The target was a cullin neddylation domain-containing protein from rosids, and the sequence used may represent a single domain of it. The site was a mostly helical surface, bordered by strands and loops, where hydrophobic side chains lay among polar and positively charged ones.

The target sequence was: MRRIKIPLPPVDERKKASEDVDKDRRYETDAAIVRIIKGRRVLGYQQLVSECVQKLSLIFKPDIKEIKKRIKDLITREYLERDKENPTMFRYLA

The starting design, a 65-residue minibinder, was: DEELDEEELLRIFIRYVREFNKKYLKRGISAEEYNREMEEAIRRFAKRYGLRDEFVDLFFDDDDD

Computed backbone of the complex, before any changes:
Amino acid sequence: MRRIKIPLPPVDERKKASEDVDKDRRYETDAAIVRIIKGRRVLGYQQLVSECVQKLSLIFKPDIKEIKKRIKDLITREYLERDKENPTMFRYLA
Amino acid sequence: DEELDEEELLRIFIRYVREFNKKYLKRGISAEEYNREMEEAIRRFAKRYGLRDEFVDLFFDDDDD
């Protein structure tokens, strides 16, 4: 009855086309996140995720779990940082 | 239809966020206030559509509350 759960990618990734699609989606997601934070300079997590969903929906069906993973990865790669007093807030670094 | 599929729910959510942004960005609120108000809006959306805490958690990092 429910259709709310966002599924994880299936293990059927042997197909080259599927692998290329995942790569494109990660690139577009990273680009969207960076573009948003770069333009806003400082924004909250909810705003970043929501705007990323809006931007990506024009290209493909957004995966919020993937967006969350990409945000964490971009923090590790120092494109943005969390505010120490309010970890739900981000600042653009690069 | 008595339930929404995932794609339609996402479209409704995107529209919901867009309308929220029209109202709140126009008011010139701080980024912190925006984040707090958006959190409340997401919680209301989840309650209205019978979404589980798992959906709400997607919009929060696991460090807070």

All structures were modeled, and every effect on binding is a computed estimate that has not been tested by experiment. The binder had three helices and an acidic tail, and at first it could not be placed on the target with confidence. Each round applied one or more swaps to the best design so far, called the parent sequence.

Round 1 introduced L25E and L58D, and predicted affinity rose. The binder now adopted a defined pose. Its E25, in helix 1, formed a salt bridge with target R40, despite lying near the like charge of target E51. Its D58, in helix 3, made a backbone hydrogen bond to target Y45 and rested against target I64 and K65. Acidic side chains probably suited these basic surroundings better than leucines, and both swaps were kept.

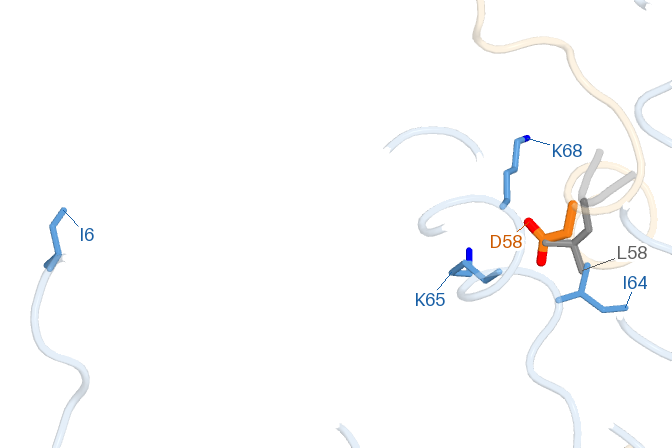
L58D near target I64, K65 and K68, with the old side chain in gray, the new one in orange and target residues in blue. Throughout, dashed lines are the polar contacts of just the one model drawn; the text goes by what most predictions agree on, which may be fewer bonds.

Round 2 paired A31H with D62P, and predicted binding was weaker. Binder A31, in helix 2, had grazed target V42, L43, Q47 and M89, while D62 in the tail had formed a salt bridge with target K68. The variant had no reliable pose, so crowding by histidine and loss of the charge pair were only possible explanations. Neither swap was retained.

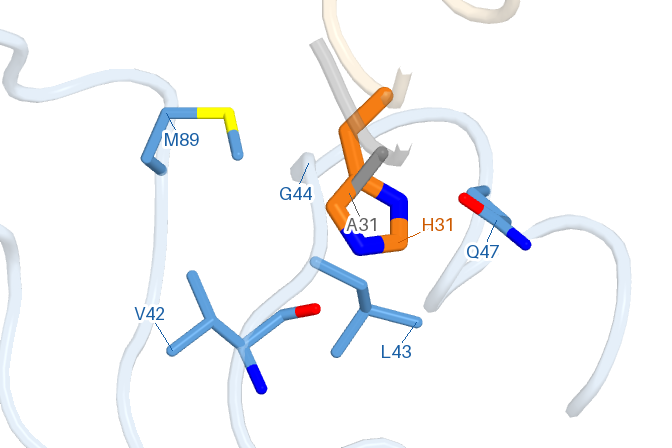
A31H beside target V42, L43, Q47 and M89.

In round 3, V17L, F60L and D64S were together predicted to improve binding. In helix 1, the longer L17 reached target V53 as well as S50. Binder L60 lay against target Q46, whereas F60 had made a backbone hydrogen bond to target K68. In the tail, S64 met target F90, where aspartate had found no steady partner. Better nonpolar contact may have contributed, although contacts also shifted elsewhere. All three swaps entered the parent sequence.

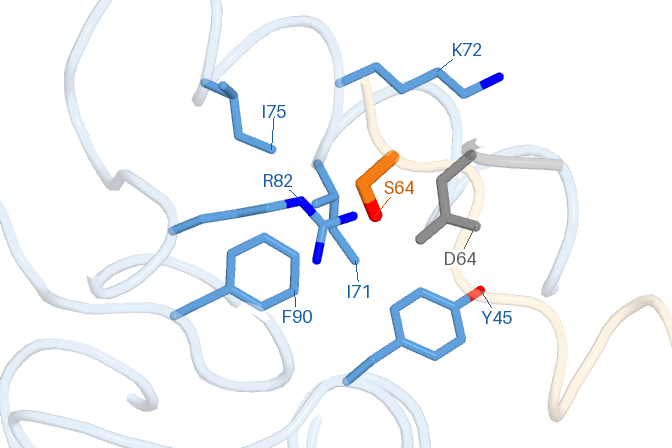
D64S near target Y45, R82 and F90, with the old binder laid onto the new pose.

Round 4 combined D62P with D65Q and came out ahead in the prediction. Both aspartates gave up salt bridges with target R82. Binder P62 instead settled against target Y45, R82 and F90, while Q65 only brushed target K65 and K68. Elsewhere, binder D58 gained a salt bridge with target K65. The proline ring plausibly suited the aromatic patch, and its earlier setback may have reflected A31H or the different parent sequence. Both swaps were carried forward.

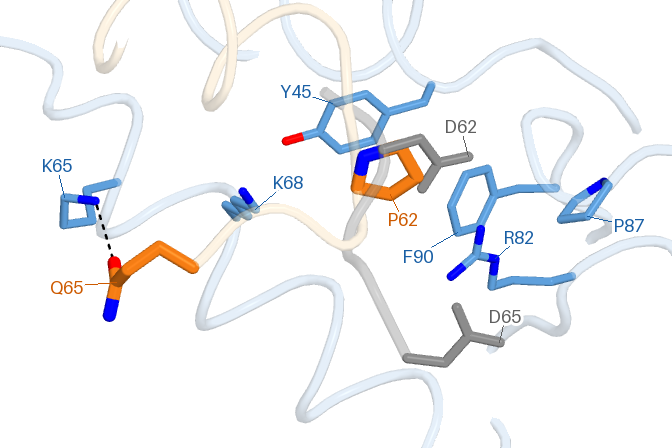
D62P and D65Q with target Y45, K65, K68, R82 and F90.

Round 5 tested R18F and D61N, which left predicted affinity about the same. Binder position 18 skimmed target Q54 with either side chain, and position 61 kept its backbone hydrogen bond to target K68. Neither side chain appeared to contribute much, and the parent sequence stayed as it was.

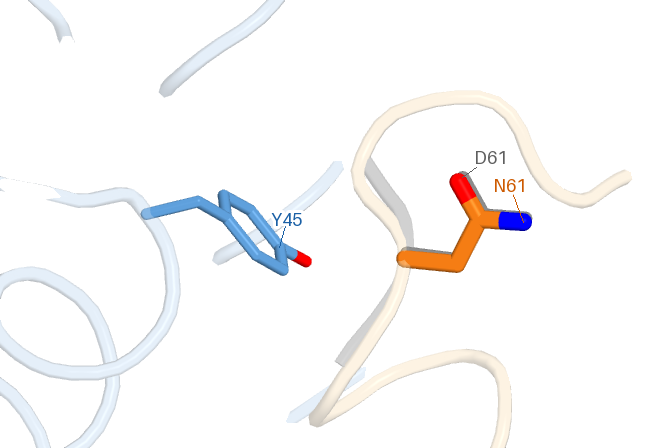
D61N beside target Y45.

With L17I, E54S and D63H in round 6, predicted affinity fell sharply. Binder L17 had covered target V53 and Q54, whereas isoleucine, which branches closer to the backbone, met target S50. Binder S54 lost the salt bridge to target K65, and H63 lost the one to target R82. Removing acids from a basic surface was a likely cost, though it could not be separated from the altered packing. The swaps were discarded.

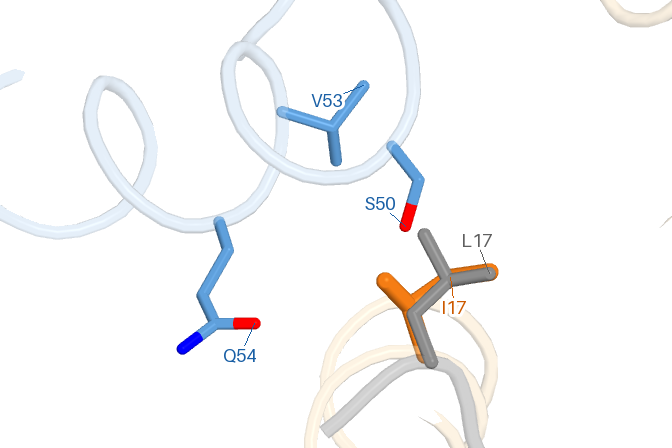
L17I facing target S50, V53 and Q54.

Round 7 brought L17N and N35I, and predicted binding was much weaker. In the parent sequence, L17 had rested on target V53 and Q54, and N35 in helix 2 on target Q46. The variant could not be positioned reliably and was dropped. A polar asparagine may have been a poor partner for the target's valine, but there were no new contacts from which to judge either swap.

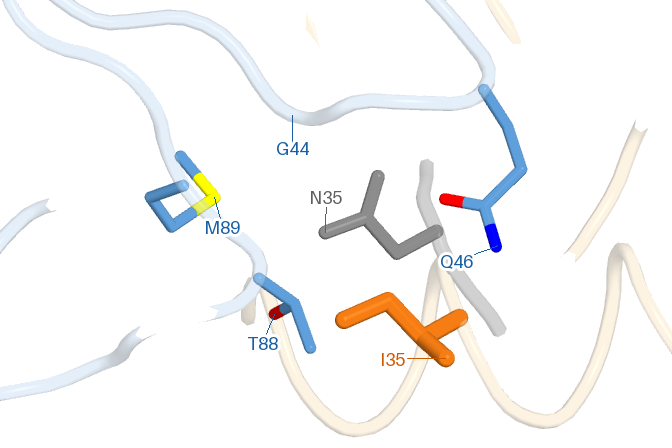
N35I near target G44, Q46, T88 and M89.

Round 8 examined D61N alone, and the prediction was essentially unchanged. The backbone hydrogen bond to target K68 again survived, as expected of a contact that need not involve the binder's side chain. The charge at position 61 therefore seemed dispensable, but the parent sequence kept its aspartate.

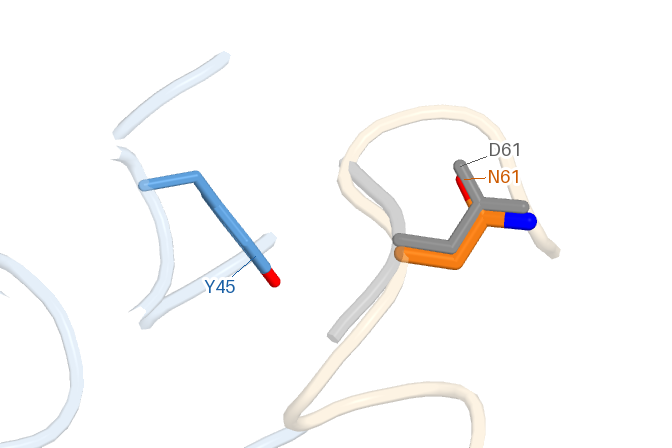
The single swap D61N with target Y45.

In round 9, E6R, L17A and N21R were predicted to impair binding severely. Along helix 1, R6 lost the glutamate's salt bridge with target K61, and the short A17 scarcely reached target S50 and Q54. Binder R21 gave up a hydrogen bond to target S50 and brought positive charge close to target R40. Mismatched charges and thinner packing could both have contributed, and none of the swaps was kept.

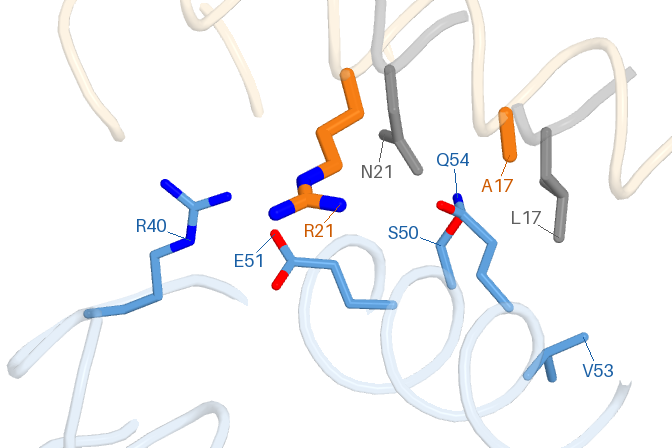
L17A and N21R opposite target R40, S50, V53 and Q54.

Round 10 made the helix 3 swaps D58A and L60F, and came out far behind in the prediction. Binder A58 preserved the backbone hydrogen bond to target Y45 but could not form the salt bridges with target K65 and K68. Binder F60 made only glancing contact with target Q46, where L60 had provided packing and a backbone hydrogen bond. Either loss could have explained the result, and the parent sequence stood.

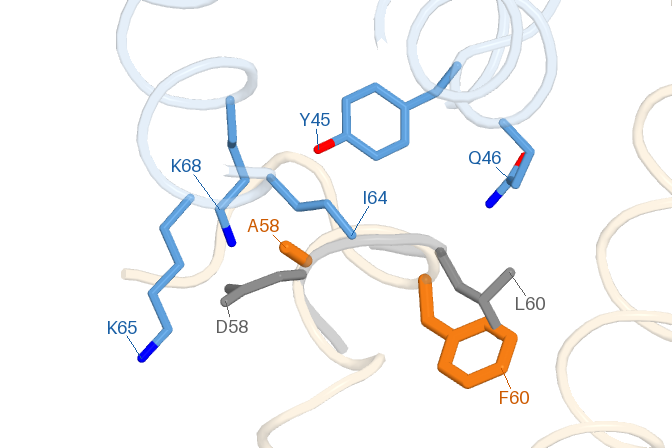
D58A and L60F with target Y45, Q46, I64, K65 and K68.

F55M, L60H and S64E followed in round 11, and predicted affinity fell steeply. Binder M55 lost the aromatic ring's contact with target I64, H60 lost leucine's hold on target Q46, and E64 lost serine's hydrogen bonds to target K68. The salt bridges of binder D58 also disappeared, suggesting that the disturbance spread beyond the swapped positions. This variant was set aside.

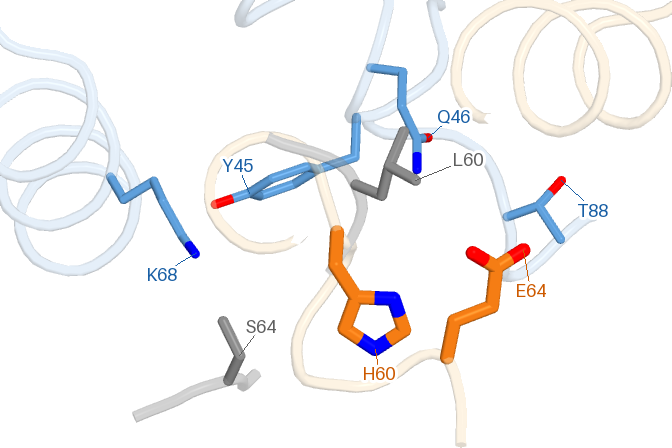
L60H and S64E near target Y45, Q46, K68 and T88.

Round 12 joined L60F to Q65E, giving far weaker predicted binding. Binder F60 still lay against target Q46 but lacked the backbone hydrogen bond, and position 65 remained at the fringe of the interface. These modest changes did not fully explain so large a drop. Still, every replacement of L60 had lost that bond, hinting that leucine let the backbone sit more favorably than a ring did. Both swaps were rejected.

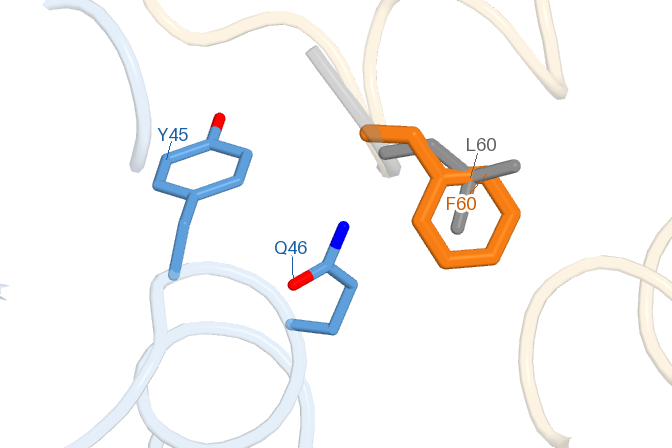
L60F beside target Y45 and Q46.

In round 13, F55M and D63L came out well behind in the prediction, and were not adopted. This time binder M55 stayed in contact with target I64. Binder L63 exchanged the salt bridge with target R82 for packing against target Y45, K68, K72 and F90, while binder D61 and S64 lost their backbone hydrogen bonds to target K68. The added nonpolar contact apparently did not repay the lost polar ones, although F55M may have shared the cost.

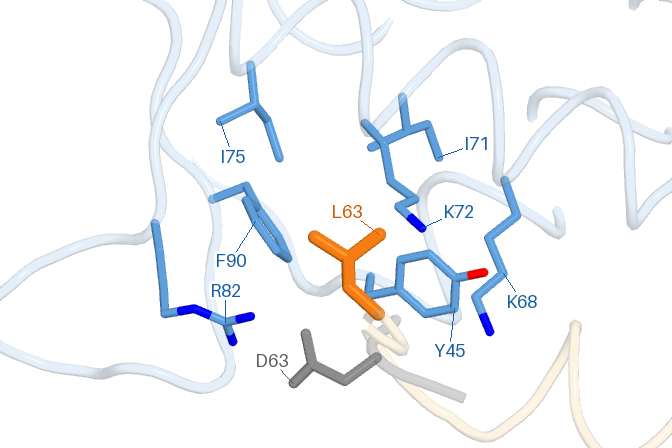
D63L among target Y45, K68, K72, R82 and F90.

Round 14 introduced L10F and I14V in helix 1, and predicted binding was stronger. Binder L10 had contacted target K61 and P62, and the larger phenylalanine kept those partners while extending to target V53 and S57. Binder V14 rested on target S57, as isoleucine had. The ring probably covered this patch more fully, perhaps with room provided by the smaller valine. Both swaps passed into the parent sequence.

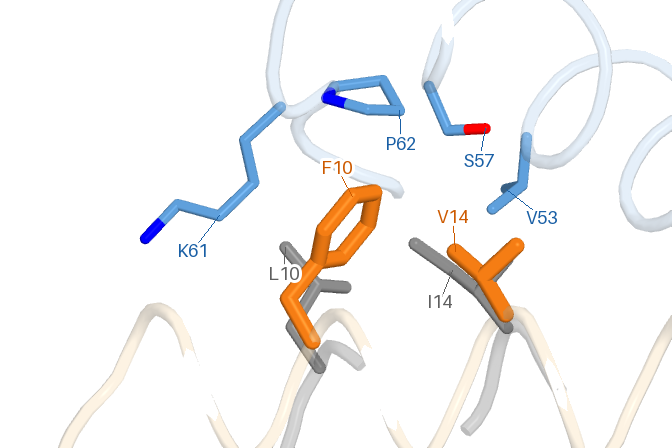
L10F and I14V facing target V53, S57, K61 and P62.

Round 15 applied F10M, D58V and P62W, which were predicted to impair binding greatly. Of the phenylalanine's partners, binder M10 retained only target P62. Binder V58 kept its packing and backbone hydrogen bond but lost the salt bridges to target K65 and K68. Binder W62 spread over target Y45, K68, I71, K72, I75 and F90, yet that broader contact either brought no benefit or was outweighed. The parent sequence was retained.

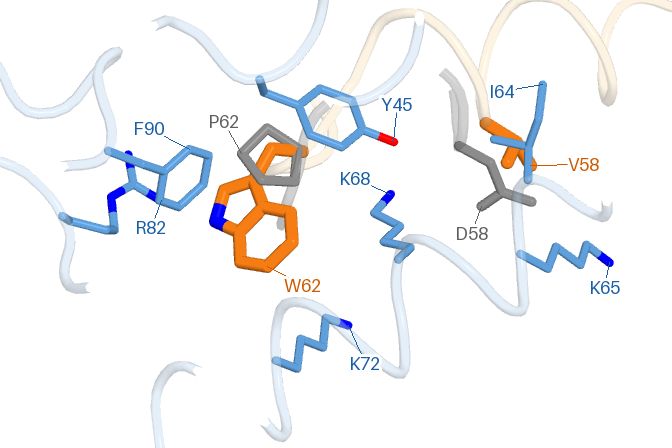
P62W and D58V with target Y45, I64, K65, K68, K72 and F90.

With E39A and F59E in round 16, predicted affinity fell by a wide margin. Binder F59, in helix 3, had nestled against target V49, S50 and I64. Glutamate instead lay against target K72, and the whole pose shifted. Binder A39 touched target Q46, where E39 had had no steady contact, and binder D58 lost its links to target Y45 and K65. Replacing a hydrophobic anchor with a charge seemed the likelier cause, and neither swap was kept.

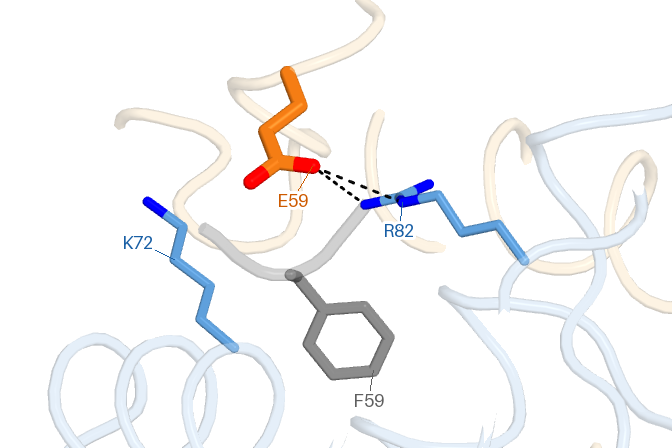
F59E near target K72 and R82, with the old binder laid onto the new pose.

Round 17 tested N21D alone, and predicted affinity rose. Binder N21 had only loosely approached target S50, E51 and Q54, whereas aspartate formed hydrogen bonds to target S50 and Q54. A carboxylate is a strong acceptor for hydroxyl and amide donors, which probably outweighed any repulsion from target E51. Binder Y34 also gained contact with target Q46, and the swap was accepted.

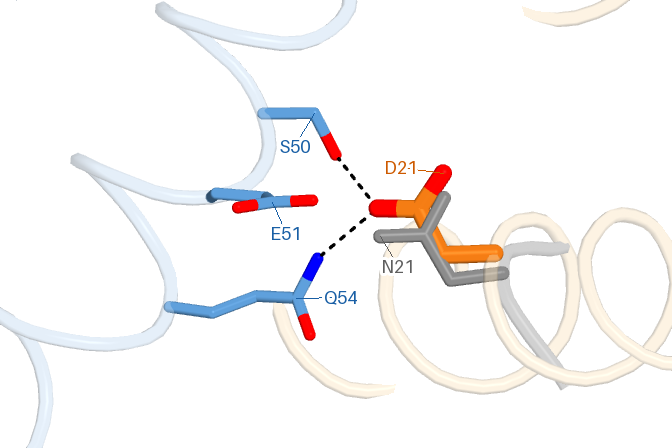
N21D beside target S50, E51 and Q54.

The round 17 design was the best overall, with far stronger predicted binding than the start and a confidently modeled interface. It carried L10F, I14V, V17L, N21D, L25E, L58D, F60L, D62P, D64S and D65Q.

Its sequence was: DEELDEEELFRIFVRYLREFDKKYEKRGISAEEYNREMEEAIRRFAKRYGLRDEFVDDFLDPDSQ

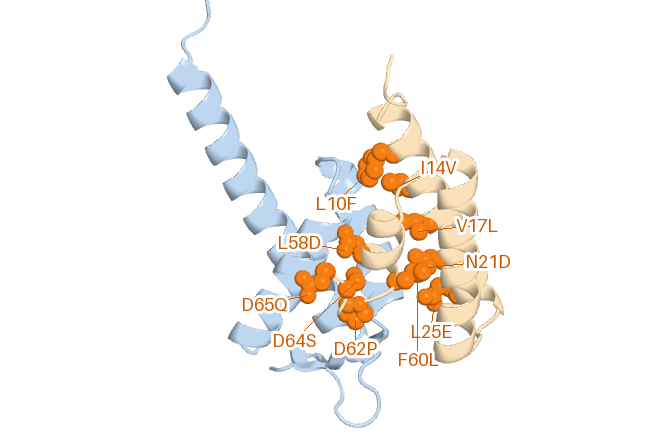
The whole final complex, with the target in pale blue, the binder in pale orange and side chains that differ from the start as orange spheres.

Taken together, the predictions favored a hydrophobic center bordered by well-placed acids, although most swaps came in groups and individual roles were largely inferred. In the center, binder F10, F13, V14 and L17 covered the surface around target V53 and S57, with an aromatic ring preferred at position 10 and leucine at 17. Binder F55 and F59 supplied aromatic contact around target I64, and L60 fitted against target Q46. At the border, acids at binder positions 6, 25 and 63 paired with target K61, R40 and R82, respectively, while D58 bridged target K65 and K68. The favored design also placed aspartate at 21 to accept hydrogen bonds, a compact proline at 62 against target Y45, and a small hydroxyl at 64 beside target K68. Binder positions 18 and 61 tolerated the swaps tried.

The predictions argued against a charge at binder position 59, small or polar residues at 17, rings at 60, and arginine facing the target's basic residues. They likewise disfavored designs that traded the salt bridges at 58 or 63 for nonpolar side chains, even when those designs touched more of the target.